Scientist: The target is a YhcH/YjgK/YiaL family protein from Oscillospiraceae.

Target sequence: MIVTTIDKLDFYSEVPYARDIMSFIENFKKTDMAPGRYDIHGDDLFAAVSRYDTEPREQRKFESHRKYIDLQIVLDGSEEMDWAPIDLLNMTDNGFERGDDIAFYEGTELSTVILGGDQCAVLFPEDGHRPNVMHKNINNVLKIVFKIKNNE

Starting minibinder: NELKNLSPAQRAFLERALDDPDFREFLQELGPKTGQYYLIQRAADAPEAKMTAKQINAMVAEGERRLQ

Structure prediction before any mutation:
Amino acid sequence: MIVTTIDKLDFYSEVPYARDIMSFIENFKKTDMAPGRYDIHGDDLFAAVSRYDTEPREQRKFESHRKYIDLQIVLDGSEEMDWAPIDLLNMTDNGFERGDDIAFYEGTELSTVILGGDQCAVLFPEDGHRPNVMHKNINNVLKIVFKIKNNE
Amino acid sequence: NELKNLSPAQRAFLERALDDPDFREFLQELGPKTGQYYLIQRAADAPEAKMTAKQINAMVAEGERRLQ
Repeated sequence: MIVTTIDKLDFYSEVPYARDIMSFIENFKKTDMAPGRYDIHGDDLFAAVSRYDTEPREQRKFESHRKYIDLQIVLDGSEEMDWAPIDLLNMTDNGFERGDDIAFYEGTELSTVILGGDQCAVLFPEDGHRPNVMHKNINNVLKIVFKIKNNE
Repeated sequence: NELKNLSPAQRAFLERALDDPDFREFLQELGPKTGQYYLIQRAADAPEAKMTAKQINAMVAEGERRLQ
């Protein structure tokens, strides 16, 4: 997992399309785009924009992805995201065998990150993450999840 | 109707999402706007289905109908 700030995304060679992602965020701040999917480079890079209410931690599950790397950023509000390597979690649902790019897990976090402001998190296939957890009674968040195709 | 001519992958997504206890709970407890955002995230995790925003909105309406 990489936890960094938006202005430092292009410091990391592990983050493809960092400049395109930074440009999308800057344009998004100017134009207040609606929730939905935005293709940046077709299926190789797209953004999922959501505004939603966060939940208590006990109602959230860990998840992981294989086909896509997540870059998660909260532009309005804040949320907690729990992290643990998937090797330390117990898989409870294997969506990969159904053709989905997700599996779900139960277990205990090793770390918790606060997403908000200029902070973002990059989540690779080994990174189990439990997002959308309520932080300090902040309920409503505006989030972008960038899906970066993993060519592995 | 947005839900009439789904591909096999889109229909599989629809059926899993509408039967998902988490989606039903979010829709019931937090309302249709949170249900929409939940489906947007799940559609990002099923990119082969290529669900459109119109199809996602129709799924929220169908989910509300089933809860009544």

All structures and binding outcomes here are computed, not measured.

The first mutant is Y37V. What happens without the binder's Tyr37, which rests against target Ser50 and Tyr52?

Colleague: It ranks worse, so the parent sequence stays. No reliable pose emerges, but valine may lose the ring's packing while still taking up space near the backbone.

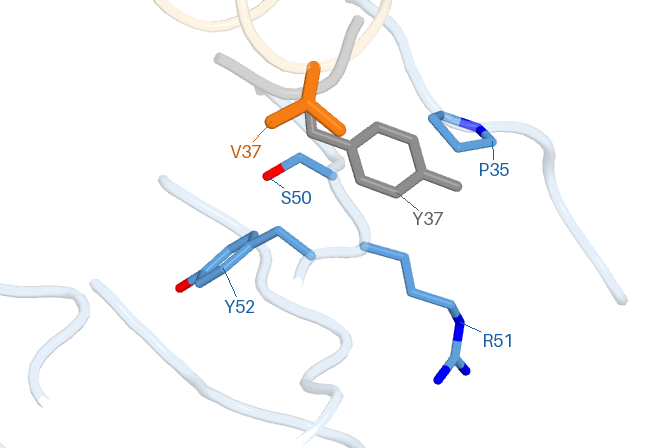
Y37V beside target Pro35, Ser50, Arg51 and Tyr52, with the old side chain gray, the new one orange and target residues blue. Each close-up shows one of several predicted models, with close polar atoms joined by dashes; the text goes by what most predictions agree on, which may be fewer bonds.

Scientist: Y37G removes that same side chain from target Ser50 and Tyr52 altogether.

Colleague: This mutant ranks better and becomes the parent sequence. Gly37 only grazes target Ser50 and Arg51, but binder Ile40 now packs against Ser50, while binder Thr34 and Gln41 gain hydrogen bonds to the target's Asp53 backbone and Asn132, respectively. Glycine probably lets helix 3 settle closer.

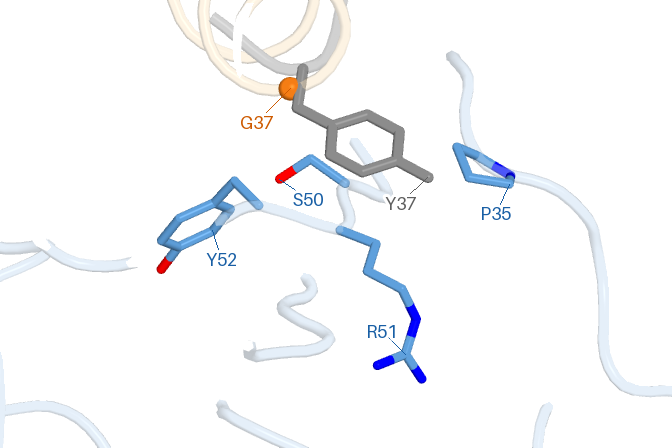
Y37G beside target Pro35, Ser50, Arg51 and Tyr52.

Scientist: What about E25R in helix 2, where the glutamate just brushes target Gln59?

Colleague: It ranks about the same and is not kept. Arg25 forms a salt bridge with target Glu55, but binder Gln41 loses its bond to target Asn132, perhaps cancelling the gain.

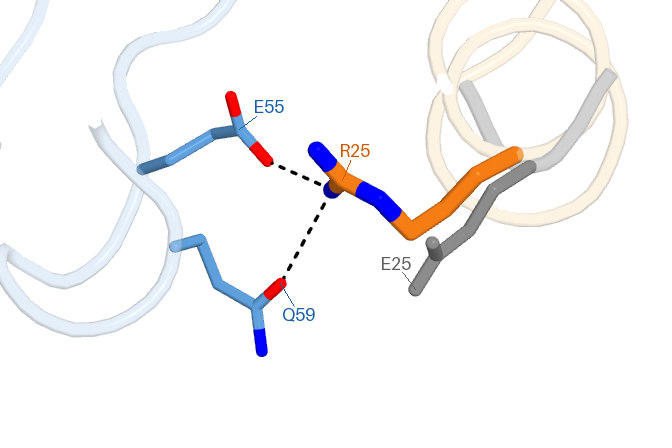
E25R near target Glu55 and Gln59.

Scientist: In helix 3, binder Gln41 hydrogen-bonds to target Ser50 and Asn132. How does Q41A fare?

Colleague: Far worse, and without a dependable pose. Alanine's side chain can make neither bond, which likely costs the helix an anchor.

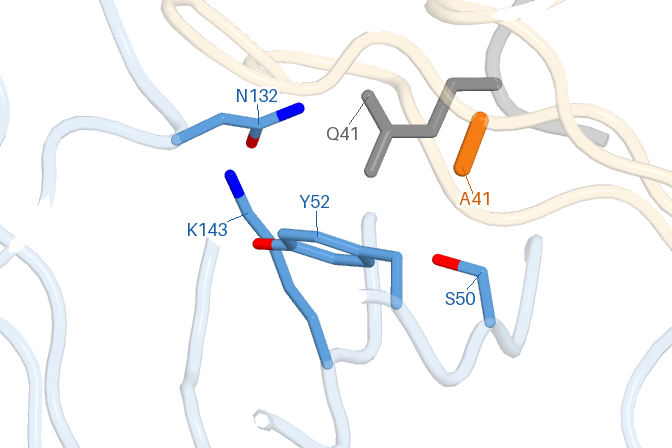
Q41A laid onto the parent sequence's pose, with target Ser50, Tyr52, Asn132 and Lys143.

Scientist: A turn further along, binder Ala44 sits against target Lys147. What does A44I do?

Colleague: The mutant ranks far worse. Isoleucine reaches target Phe46, Ala48, Val145 and Lys147, but binder Ile40 leaves Ala48 and binder Gln41 loses its bond to target Ser50. The added bulk seems to pry its neighbors away.

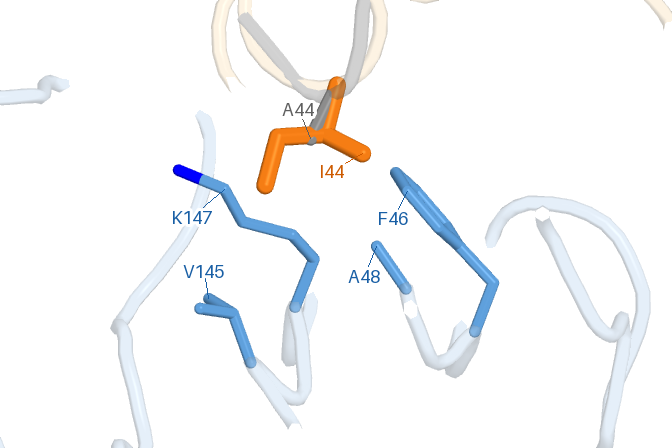
A44I among target Phe46, Ala48, Val145 and Lys147.

Scientist: And A44Y, putting a ring where that alanine meets target Lys147?

Colleague: That also ranks far worse. The binder cannot be placed with confidence, consistent with a space that accommodates only a small side chain.

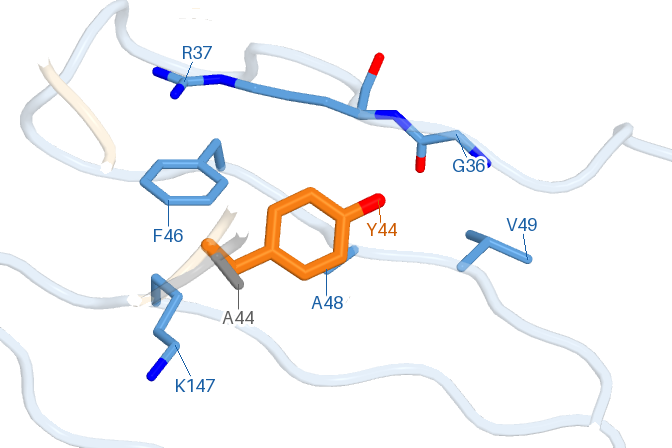
A44Y near target Gly36, Arg37, Phe46, Ala48, Val49 and Lys147.

Scientist: Next is D45L. Binder Asp45, in helix 3, forms a salt bridge with target Lys147, packs against Ile102, shares a backbone hydrogen bond with Asp101 and lies near the like-charged Glu63.

Colleague: Leucine ranks far worse, and its pose is uncertain. Pairing with the target's lysine probably matters more than relieving any repulsion from its glutamate.

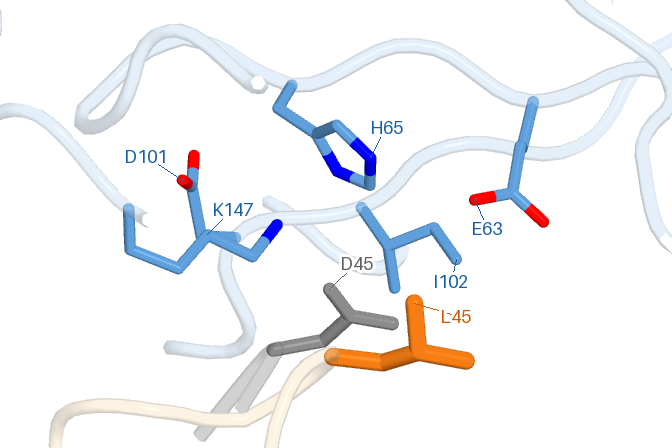
D45L with target Glu63, His65, Asp101, Ile102 and Lys147.

Scientist: Q41I puts a branched hydrocarbon where the glutamine bonds to target Ser50 and Asn132. What then?

Colleague: It ranks far worse, with no trustworthy pose. Since both small and bulky nonpolar replacements lose, the amide's hydrogen bonds are the likely requirement.

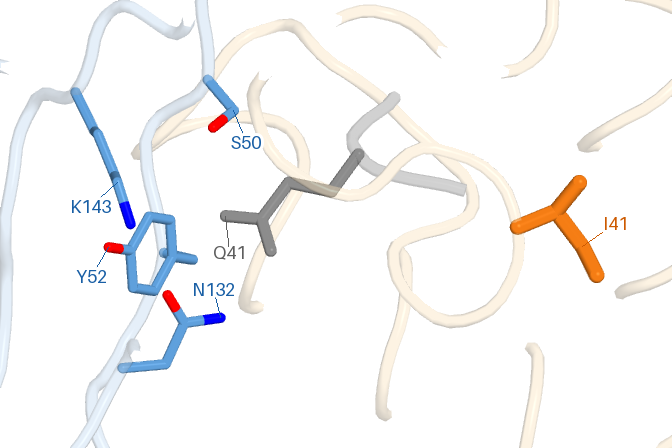
Q41I laid onto the parent sequence's pose, with target Ser50, Tyr52, Asn132 and Lys143.

Scientist: In the loop after helix 3, binder Glu48 makes a salt bridge with target Lys67. How about E48S?

Colleague: The ranking is far worse, so the parent sequence still carries only Y37G. There is no reliable pose to inspect, though losing the negative charge is a plausible cause.

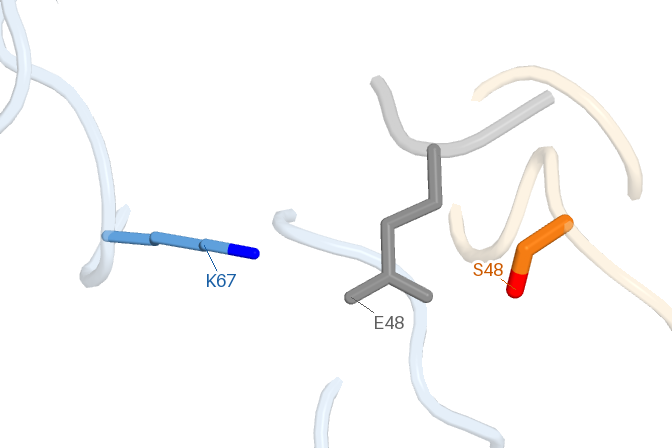
E48S laid onto the parent sequence's pose, with target Lys67.

Scientist: F26I/L30K changes two helix 2 residues that both lean on target Glu55. How does the pair do?

Colleague: It ranks far better, and both edits enter the parent sequence. Ile26 scarcely reaches Glu55, while Lys30 hydrogen-bonds to the backbone of target Thr54. Less hydrophobic bulk against a charged residue may help, but this mutant cannot separate the two edits.

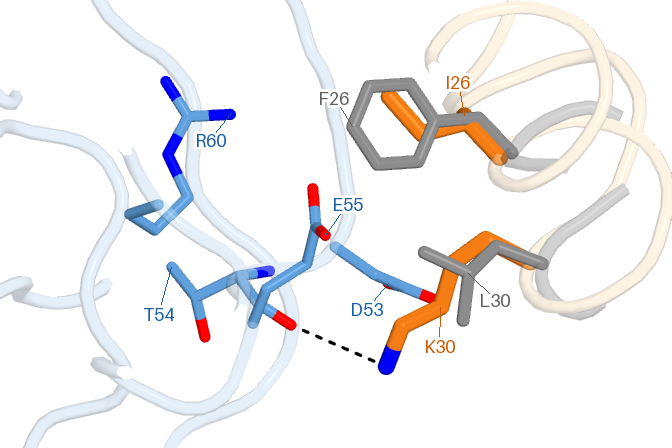
F26I/L30K beside target Asp53, Thr54, Glu55 and Arg60.

Scientist: Now R16L/R42Y. Binder Arg16, in helix 1, pairs with target Asp100 near Arg98. Binder Arg42, in helix 3, pairs with target Glu63 and lies against Phe104, near Arg60.

Colleague: Together they rank far worse and are dropped. Leu16 hardly touches target Asp100, and Tyr42 holds no steady contact. Binder Gln41 gains packing against target Tyr52, while binder Ala44 loses it against target Phe46. The two salt bridges probably outweigh the nearby positive charges, though neither edit can be blamed alone.

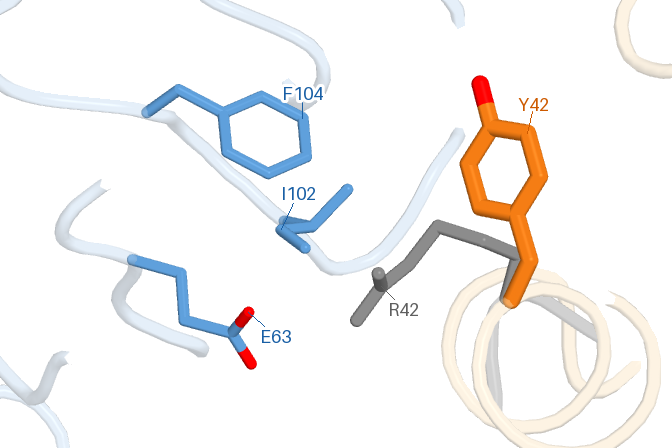
R42Y with target Glu63, Ile102 and Phe104.

Scientist: What does K30S do, given the lysine's hydrogen bond to the target's Thr54 backbone?

Colleague: The ranking is essentially unchanged, and lysine stays. Ser30 only skims target Asp53, and binder Arg42 comes off target Phe104. The lysine's bond appears to contribute little.

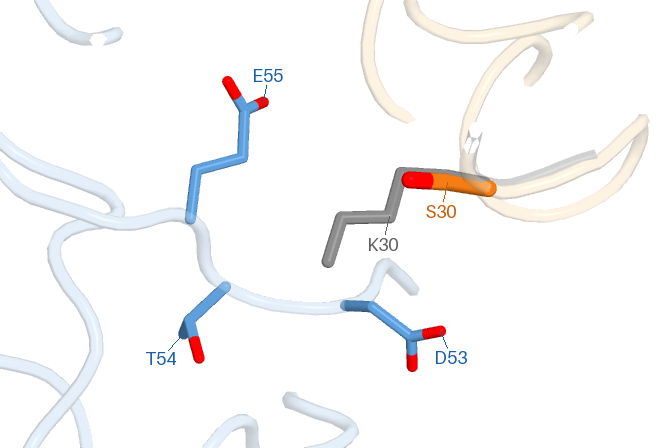
K30S near target Asp53, Thr54 and Glu55.

Scientist: How does E25R fare in the current parent sequence, where the glutamate again only brushes target Gln59?

Colleague: Here it ranks better and is carried forward. Arg25 forms a salt bridge with target Glu55 and both packs against and hydrogen-bonds to Gln59, although binder Glu29 now sits near Glu55's like charge. Binder Gln41 keeps its bonds this time. F26I/L30K may have changed how helix 2 sits, letting the arginine fit without that cost.

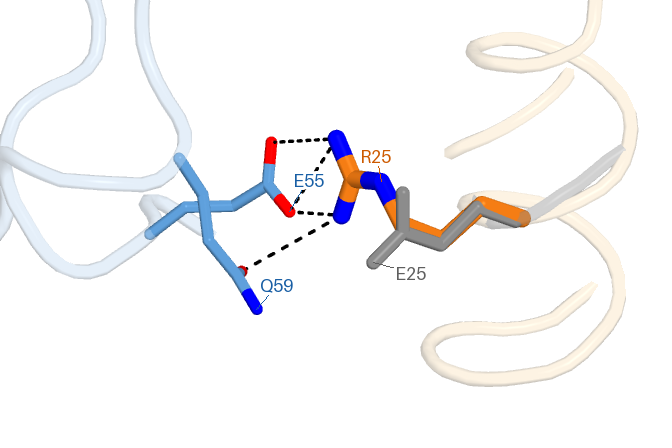
E25R near target Glu55 and Gln59.

Scientist: G37E adds a side chain where the glycine grazes target Ser50 and Arg51. What follows?

Colleague: A far worse ranking, so glycine stays. Glu37 packs against target Arg51, and binder Gln41, Pro47 and Glu48 gain contacts with target Tyr52, Asp101 and Lys67, respectively. But binder Asp22 loses its salt bridge to target Lys61, binder Arg25 stops packing against target Gln59, and binder Glu29 leaves target Glu55. A side chain here may tilt helix 2 away, which fits glycine outranking tyrosine and valine too.

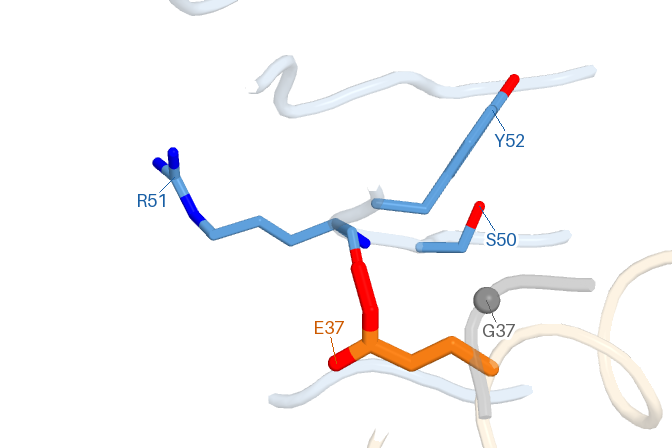
G37E beside target Ser50, Arg51 and Tyr52.

Scientist: K30L restores the starting leucine in place of the lysine bonded to target Thr54. How does that rank?

Colleague: About level with the parent sequence, which is retained. Leu30 rests on target Glu55, and binder Glu29 is no longer near that charge. Since lysine, serine and leucine are all tolerated, F26I probably supplied most of the earlier pair's gain, though Arg25 is now present too.

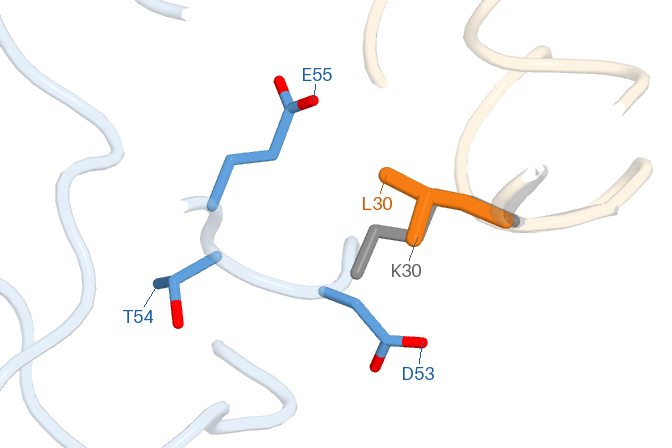
K30L near target Asp53, Thr54 and Glu55.

Scientist: Binder Glu29, in helix 2, lies close to target Glu55. What about shortening it with E29D?

Colleague: It makes no real difference and is not adopted. Asp29 has no lasting target contact, so any repulsion it relieves is probably weak.

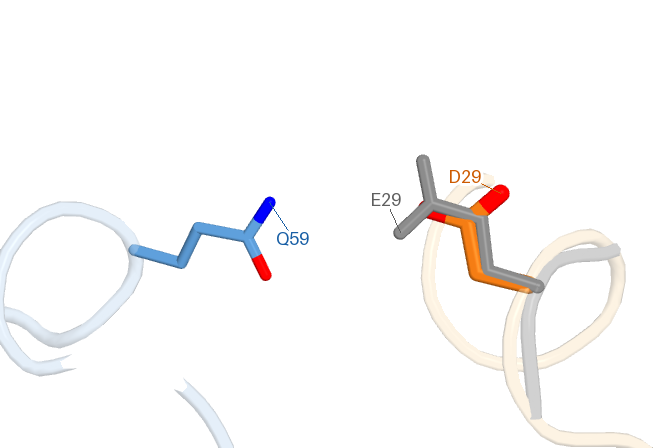
E29D near target Gln59.

Scientist: E29R/E64Q reverses that charge near target Glu55 and neutralizes binder Glu64, which has no steady target contact from helix 4.

Colleague: This mutant also ranks about the same, and neither edit is kept. Arg29 only brushes target Gln59, Gln64 remains unengaged, and binder Arg42 loses its packing against target Phe104. Both edited positions seem peripheral.

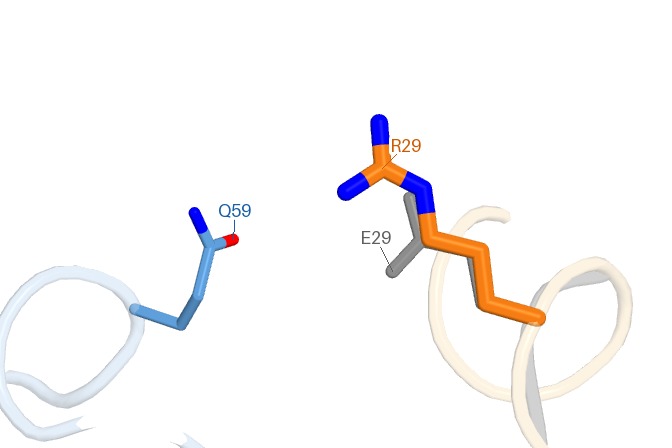
E29R near target Gln59.

Scientist: Which sequence comes out on top?

Colleague: E25R/F26I/L30K/Y37G, which ranks far better than the start and has a confidently predicted interface.

Final sequence: NELKNLSPAQRAFLERALDDPDFRRILQEKGPKTGQGYLIQRAADAPEAKMTAKQINAMVAEGERRLQ

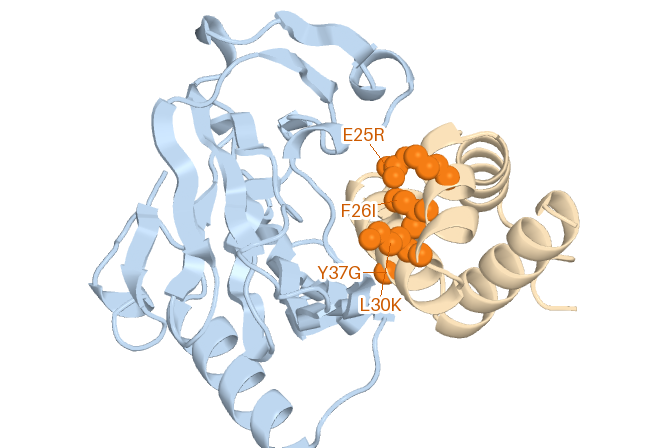
The final complex, with the target pale blue, the binder pale orange and side chains that differ from the start as orange spheres.

Scientist: So what does this target want from a binder?

Colleague: The predictions favor a closely seated helix 3, with glycine at binder position 37, a small alanine at 44 and hydrophobic Ile40 against target Pro35, Gly36, Ala48 and Ser50. They also favor polar anchors: binder Gln41 bonded to target Ser50 and Asn132, and binder Asp45 paired with target Lys147.

Around that core, they favor binder arginines at 16, 25 and 42 facing target Asp100, Glu55 and Glu63, though 16 and 42 are only changed together and 25 helps only after F26I/L30K. Isoleucine is probably preferred at binder position 26, while 29, 30 and 64 look tolerant. Binder Glu48 seems worth keeping, but its salt bridge is absent from the final model, so contacts do not fully explain why.

The edits to avoid are nonpolar replacements at binder positions 41 and 45, removing Arg16 and Arg42 together, and added bulk at 37 or 44, where new contacts can come at the expense of existing ones.